# Reading a nanobody's interface with an Enterococcus thioredoxin family protein

The starting design is a nanobody that sits against a thioredoxin family protein from Enterococcus, possibly just one domain of it. Nothing here was measured in a lab: the structures and the binding effects are all computed.

Target sequence: MKETSISVSEHQKKIPVNKKIAEAYKENTKNFIQINPENLKNIVKEKRNKDIFVYFGRLSCPYCRNFVSLLTKDKLSNFDIYYIDTEDTDENLQIKKERTEYEIDSVPSFIKITKNTFIKFNIEDGNFSNFFGI

Starting nanobody: QVQLVESGGGLVRTGGSLRLSCAASGSISDFALTKWYRQAPGLQREWIATIQSNDRTRYASSVEGRFTGSRENEETVYLYLNNLEPEDTAVYYCEVVDLVEFRSYWGQGTQVTVSS

Predicted starting complex, target first:
Amino acid sequence: MKETSISVSEHQKKIPVNKKIAEAYKENTKNFIQINPENLKNIVKEKRNKDIFVYFGRLSCPYCRNFVSLLTKDKLSNFDIYYIDTEDTDENLQIKKERTEYEIDSVPSFIKITKNTFIKFNIEDGNFSNFFGI
Amino acid sequence: QVQLVESGGGLVRTGGSLRLSCAASGSISDFALTKWYRQAPGLQREWIATIQSNDRTRYASSVEGRFTGSRENEETVYLYLNNLEPEDTAVYYCEVVDLVEFRSYWGQGTQVTVSS
């Protein structure tokens, strides 16, 4: 089991954010369904044969703030996008375990969980429609 | 078990407004979300809104800007329907999804009729 969440926190030192930046991130993520790791386990268990889309990220990460602004521009409002807030990874064993299970070495990460596996979105590609299967 | 009651539907003129209510009886976890759907005669049910909290809302493009959802408390969510058009005529349903068990609960629907 890889304990990469600790390394990610250390490499991506948290940067204090002003109120305007925090409000923009909140606005860009308001369409997501925020969940915890236990919620995700139950969703995966009960959503047989349906793809599950999960964003891992945090406000204090500049790359995360940019990623969610790009995702919102694609107007993919008809899809459930689940969001696990990683701000407290260092203090939350359940988040650490979930990040390890899905190999979330760094944030932002966007994944699709299928019946038997998971697939990471290539953030540099930027083509969300293909990832959602449109 | 959770039971849902929608209310607030009725007959209204074009340009009018209504407030729909989705009220739950029973215990809902802190991690619940409310979805709204509508079904016009002869059409398939259409998702129109998702409310997790007042800061976490999502709307279909067909209603964005005219409909606003808000959570009043742990048991009740409202959907405000503004600037109604005859095309909004439908039975409106709420679904509550309990994210702890990932179970859905549905109401029986409330009729909205918009006259010209």

Numbering runs straight along each chain rather than following an antibody scheme.

In CDR1, Leu33 rests on target Ile33 and Lys35 forms a salt bridge with target Asp80. In CDR2, Gln52, Arg56 and Thr57 hydrogen-bond along the target's Thr29 to Gln34 stretch, Asp55 pairs with target Lys26, and Arg58 reaches target Asn31, Ser77 and Asp80. Framework Trp47 also meets target Ser77. In CDR3, the backbones of Leu99 and Val100 hydrogen-bond to target Asn39 and Asn42, while Phe102 lies across target Ile43, Glu46 and Lys47.

Each mutant is built from the best design so far, the baseline, and compared with it. All substitutions are in the nanobody.

## CDR3 and its neighbouring loops

Do leucine in place of Ile28, isoleucine in place of Thr34, and glycine in place of both Asp55 and Phe102 impair binding?

Result: Yes, predicted binding is impaired, and the starting design stays the baseline. The mutant has no reliable placement on the target. The glycines remove the charge facing target Lys26 and the ring covering target Ile43, but four simultaneous substitutions leave the cause open.

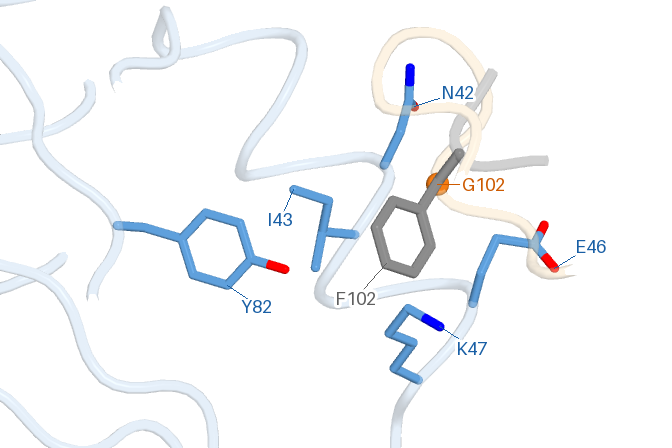
Glycine in place of Phe102 near target Ile43, Glu46 and Lys47, with the old side chain gray, the new residue orange and the target blue. In every panel, a dashed line is a polar contact in that particular model; the text counts only contacts that most of the models share.

Do leucine in place of Ile28, threonine in place of both Val97 and Glu101, and glycine in place of Phe102 make a better or a worse binder?

Result: A better binder, as predicted, and the new baseline. Gly102 only grazes the surface the ring covered, but Arg103 gains a salt bridge with target Glu46, and Ser104 a hydrogen bond to target Lys47. Shedding a bulky ring and an acid near that glutamate may let CDR3 settle differently, though no substitution is isolated.

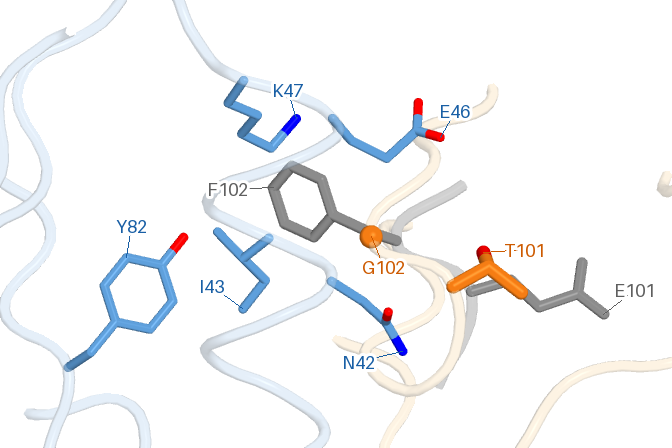
Glycine in place of Phe102 and threonine in place of Glu101, beside target Asn42, Glu46 and Lys47.

Is the mutant with proline in place of Asn54, glycine in place of Thr57, and phenylalanine in place of both Thr97 and Gly102 an upgrade or a downgrade?

Result: A large predicted downgrade, with no dependable docking. The replaced residues made light contact at most. The rings may crowd CDR3 near target Lys47, or proline and glycine may reshape CDR2.

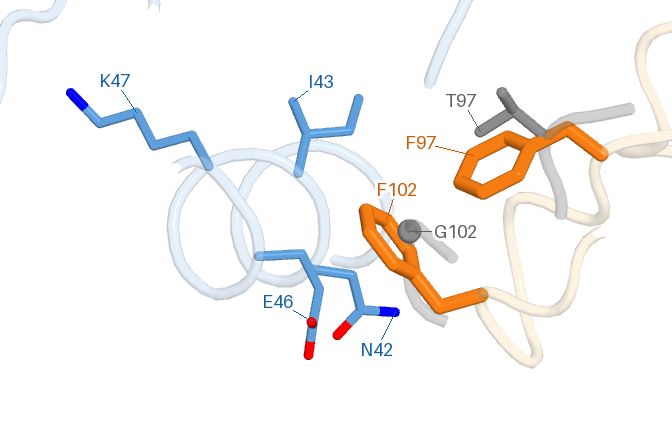
Phenylalanine in place of Gly102 and Thr97, near target Ile43, Glu46 and Lys47.

Do serine in place of Leu99 and aspartate in place of Gly102 weaken binding?

Result: Yes, predicted binding falls sharply, and the mutant's position is uncertain. Serine gives up leucine's hydrophobic contact with target Ile35, while aspartate brings negative charge toward target Glu46. Either could be responsible.

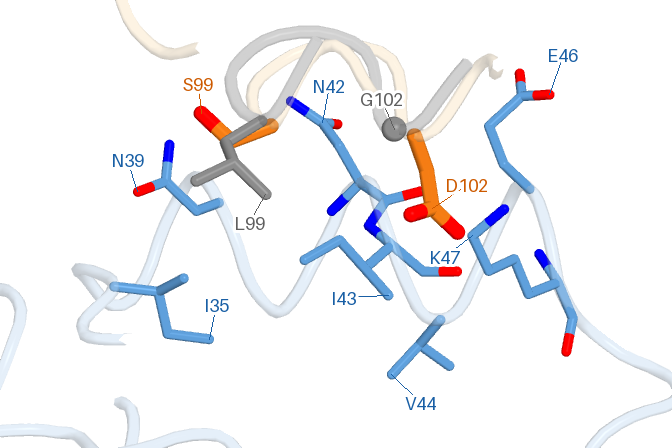
Serine in place of Leu99 and aspartate in place of Gly102, overlaid on the baseline pose near target Ile35, Asn39 and Glu46.

## CDR1 and CDR2

Do proline in place of Ala32 and glycine in place of Asp55 make the binder better or worse?

Result: Much worse in the prediction. The salt bridge to target Lys26 disappears, Gln52 loses target Ile33 and Gln34, and Arg56 loses its hydrogen bond to target Thr29. Losses this widespread suggest altered loop shape, which either proline or glycine could cause.

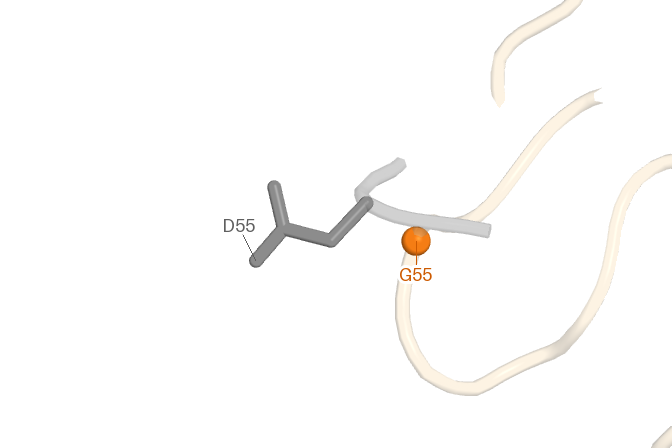
Glycine in place of Asp55, with the old binder laid onto the new pose and no target residue close enough to draw.

Is tryptophan in place of Arg58, with glycine in place of Thr97, an upgrade or a downgrade?

Result: A steep computed downgrade, and no convincing complex emerges. Arg58 paired with target Asp80 and hydrogen-bonded to the backbone of target Asn31 and Ser77. A neutral ring cannot reproduce that network, although Gly97 may also loosen CDR3.

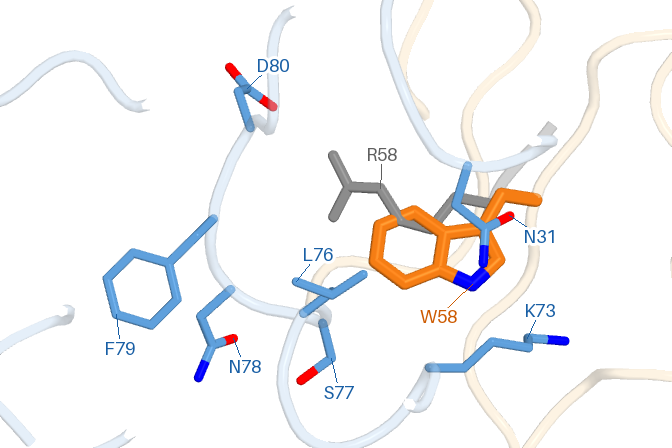
Tryptophan in place of Arg58, near target Asn31, Ser77 and Asp80.

Do isoleucine in place of Thr34 and aspartate in place of Asn54 impair binding?

Result: No, predicted binding improves, and this mutant becomes the baseline. Neither position touches the target steadily, so the effect is probably indirect. Phe31 gains contact with target Ile35, and Arg56 hydrogen-bonds to the backbone of target Lys30. Meanwhile Gln52 lets go of target Ile33 and Gln34, and Asp55 loses its salt bridge to target Lys26, which therefore seems dispensable.

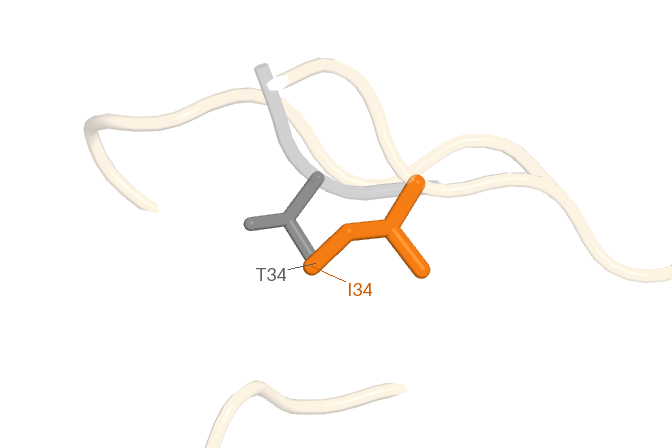
Isoleucine in place of Thr34, with no target residue near enough to show.

Would serine in place of Asp30 and isoleucine in place of Ala32 give a better or a worse binder?

Result: A better one by prediction, so both substitutions join the baseline. These CDR1 positions make no lasting target contact before or after, yet Gln52 returns to target Ile33. The loops may be better supported, but the contacts do not say how.

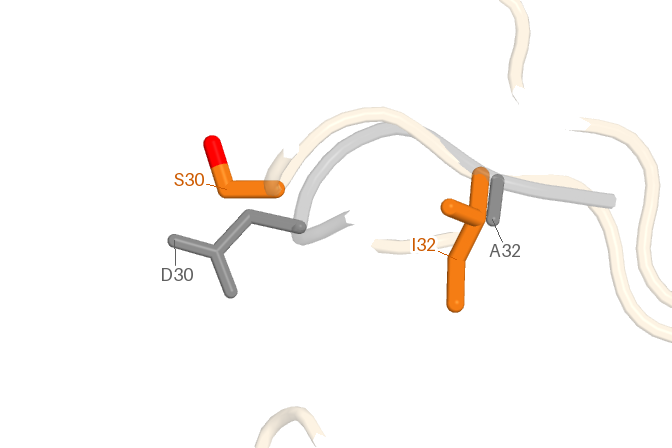
Serine in place of Asp30 and isoleucine in place of Ala32, with no target residue within drawing range.

## The basic side chains

For binding, is histidine in place of Lys35, with tyrosine in place of Arg103, an upgrade or a downgrade?

Result: A major predicted downgrade, without a trustworthy binding mode. Lys35 paired with target Asp80, and Arg103 with target Glu46. Histidine is mostly uncharged and tyrosine is neutral, so the likely cost is lost charge pairing at one or both sites.

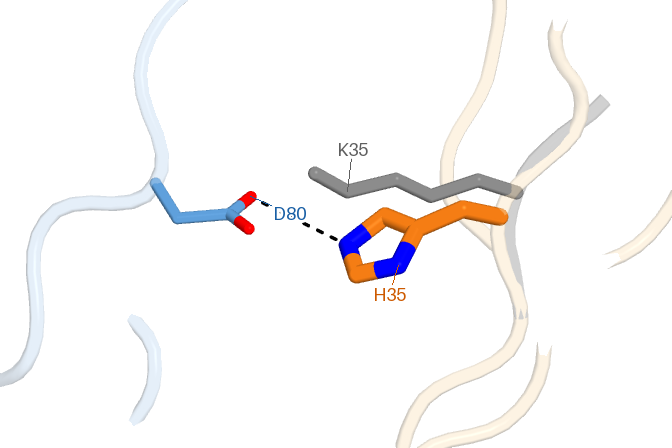
Histidine in place of Lys35, with target Asp80.

Do tyrosine in place of Arg56 and histidine in place of Thr97 hurt binding?

Result: Yes, predicted binding suffers badly, and the docking is unresolved. Arg56 lay along target Lys30 and hydrogen-bonded to its backbone, a reach that a stiff ring may not match. His97 also adds bulk where threonine just brushed target Lys47.

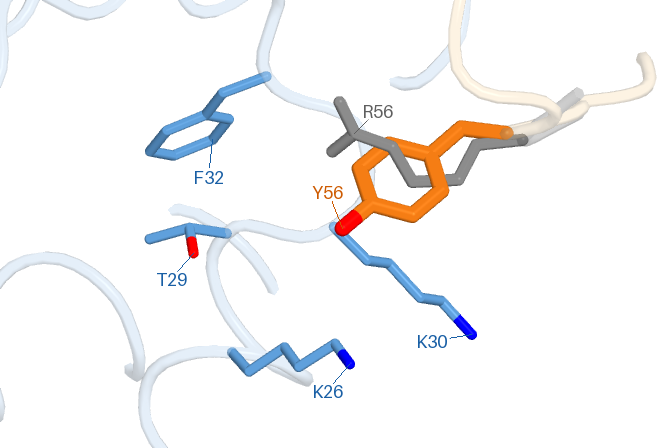
Tyrosine in place of Arg56, overlaid on the baseline pose beside target Thr29, Lys30 and Phe32.

Does lysine in place of both Arg58 and Arg103 make a better or a worse binder?

Result: Neither; predicted binding stays comparable, and the baseline is kept. Lys58 still hydrogen-bonds to the backbone of target Ser77 and Phe79, though not Asn31, and Lys103 still leans on target Glu46. Both positions lose their salt bridges, suggesting that a long, positive side chain is enough without exact pairing.

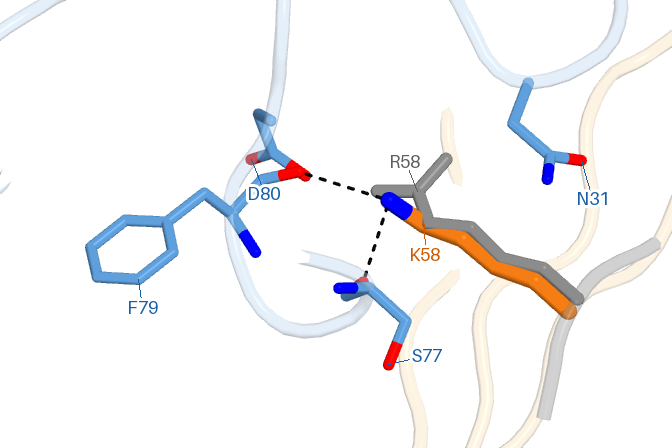
Lysine in place of Arg58, among target Asn31, Ser77, Phe79 and Asp80.

Is the mutant with leucine in place of both Phe31 and Arg58, tryptophan in place of Lys35 and glutamine in place of Arg56 an upgrade or a downgrade?

Result: A large downgrade in the model. The nanobody docks differently, with Leu31 at target Lys20, Trp35 at target Ser69, Leu70 and Lys73, and Gln56 and Leu58 around target Pro62. Losing both positive partners of target Asp80, along with the Phe31 ring and Arg56, plausibly leaves too little to hold the original site.

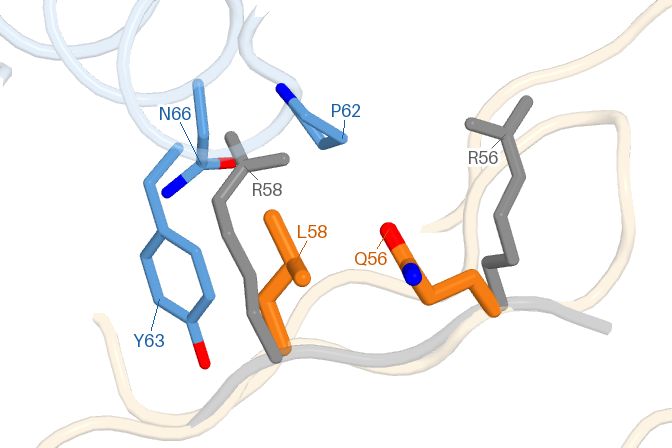
Leucine in place of Arg58 and glutamine in place of Arg56, with the old binder laid onto the new pose near target Pro62, Tyr63 and Asn66.

## CDR3 and the flanks of CDR2

Do aspartate in place of Ser30, proline in place of Asp54, and phenylalanine in place of both Thr97 and Gly102 impair binding?

Result: Yes, severely, according to the prediction, which cannot place the mutant reliably. Positions 30 and 54 had no steady contact, and the other two only skimmed the target. Pro54 and both rings also appeared together in an earlier poor mutant, so loop distortion and crowding remain inseparable explanations.

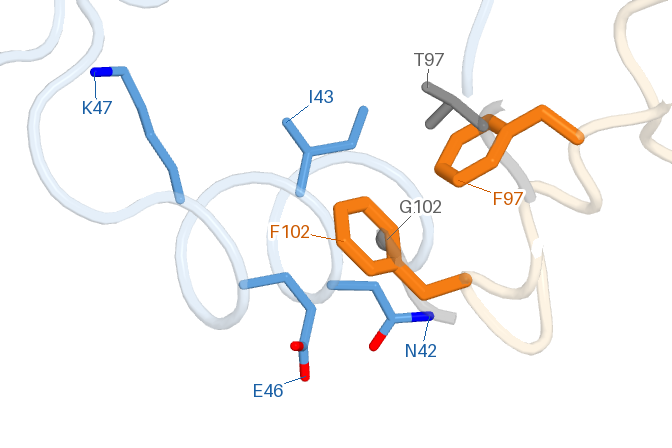
Phenylalanine in place of Gly102 and Thr97, beside target Asn42, Ile43 and Lys47.

Do tyrosine in place of Thr57 and serine in place of Tyr59 leave the binder better or worse?

Result: Neither; modelled binding is about the same, and the baseline stands. Position 57 still just brushes target Asn31, and position 59 target Ser77. Such marginal contact probably explains why large changes in size pass unnoticed.

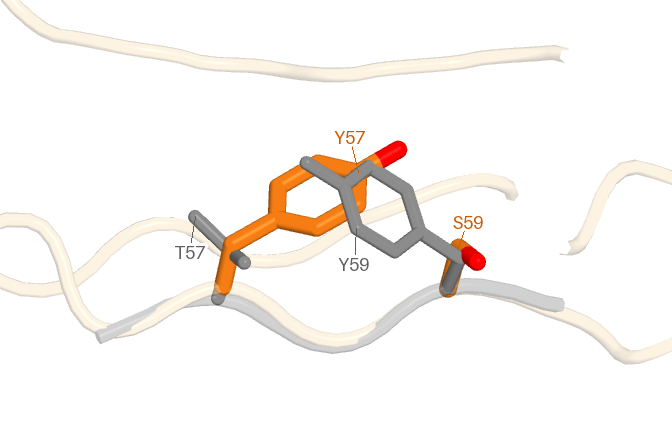
Tyrosine in place of Thr57 and serine in place of Tyr59, with no target residue close enough to appear.

Is isoleucine in place of Leu99, with serine in place of Gly102, an upgrade or a downgrade?

Result: A heavy predicted downgrade, with no settled placement. Both substitutions are modest, and the contacts offer no clear explanation. Isoleucine's branching near the backbone might disturb the hydrogen bond to target Asn39, or this version of CDR3 may rely on glycine's flexibility.

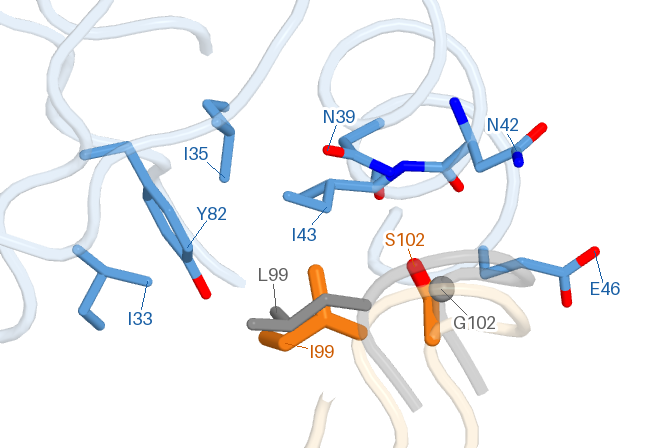
Serine in place of Gly102 and isoleucine in place of Leu99, near target Ile35, Asn39 and Ile43.

Do methionine in place of Arg56 and serine in place of Leu99 reduce binding?

Result: Yes, the predicted loss is large and the docking doubtful. Methionine is long and flexible but cannot donate arginine's hydrogen bond to target Lys30. Serine keeps the backbone group that met target Asn39, though it may not hold it in position.

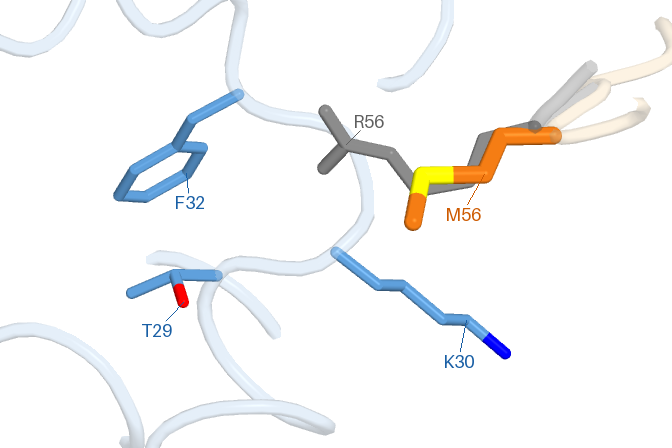
Methionine in place of Arg56, overlaid on the baseline pose near target Thr29, Lys30 and Phe32.

Do lysine in place of Phe31, valine in place of Thr97, arginine in place of Gly102 and histidine in place of Ser104 make a better or a worse binder?

Result: A far worse one, as computed, with no credible fit. The ring against target Ile35 and Asn39 is gone, as is the hydroxyl bonding to target Lys47, and Arg102 adds bulk and positive charge near that lysine. Any of these could contribute.

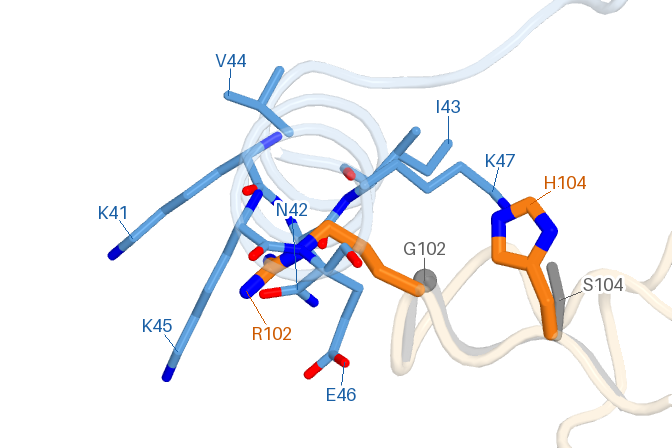
Arginine in place of Gly102 and histidine in place of Ser104, overlaid on the baseline pose near target Ile43, Glu46 and Lys47.

Is lysine in place of Arg58, with arginine in place of Thr97, an upgrade or a downgrade?

Result: A large predicted downgrade, and the pose is again unreliable. Lys58 was tolerated alongside Lys103, so suspicion falls on Arg97. It puts a long, positive side chain where threonine grazed target Lys47, inviting crowding and repulsion.

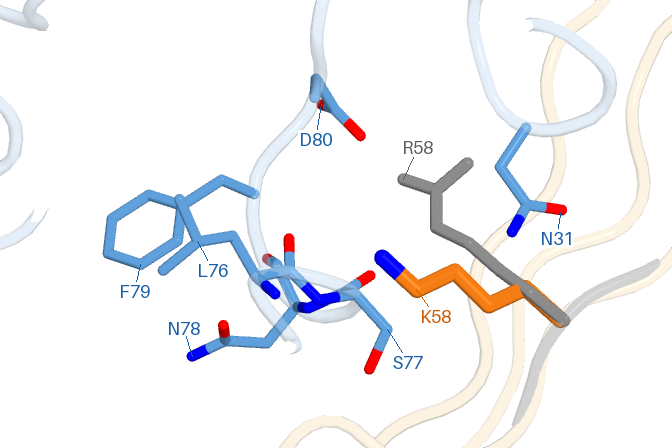
Lysine in place of Arg58, overlaid on the baseline pose near target Asn31, Ser77 and Asp80.

## What this target wants

The best design overall carries Leu28, Ser30, Ile32, Ile34, Asp54, Thr97, Thr101 and Gly102. It is predicted to bind far better than the start, with a confidently modelled interface.

Final nanobody: QVQLVESGGGLVRTGGSLRLSCAASGSLSSFILIKWYRQAPGLQREWIATIQSDDRTRYASSVEGRFTGSRENEETVYLYLNNLEPEDTAVYYCEVTDLVTGRSYWGQGTQVTVSS

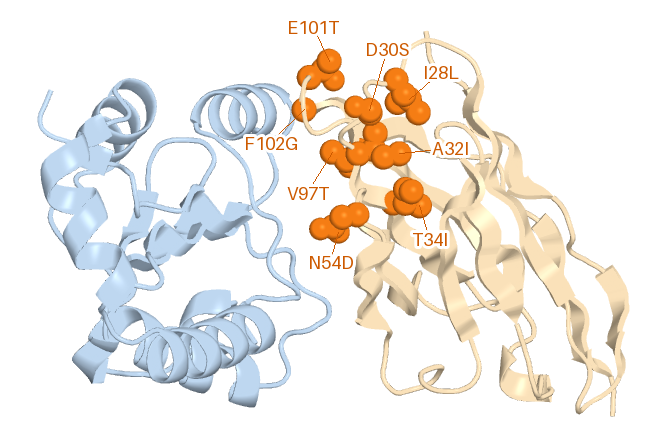
The final complex, with the target pale blue, the binder pale orange and side chains that differ from the start as orange spheres.

The predictions favor long, positive side chains facing the target's acids: Lys35 and Arg58 at target Asp80, and Arg103 at target Glu46. Lysine serves comparably at 58 and 103. Arg56, Arg58 and Gln52 also donate hydrogen bonds to the backbone of the target's loops.

Between those charged sites, the favored design sets hydrophobic Phe31 on target Ile35 and Leu33 on target Ile33, with Trp47 against target Ser77 and Asn78. Its CDR3 presents the Leu99 and Val100 backbone to target Asn39 and Asn42, and Ser104 to target Lys47. Small Thr97 and Gly102 accompany that arrangement. Positions 57 and 59 look permissive, while residues outside the contact surface in CDR1 and CDR2 can help indirectly.

The predictions argue against neutral replacements for the basic contact residues, bulk at 97, replacing Leu99 or Gly102 in this CDR3, proline at 32 or 54, and glycine at 55. Every mutant combined substitutions, so these preferences are inferences from patterns rather than effects isolated one residue at a time.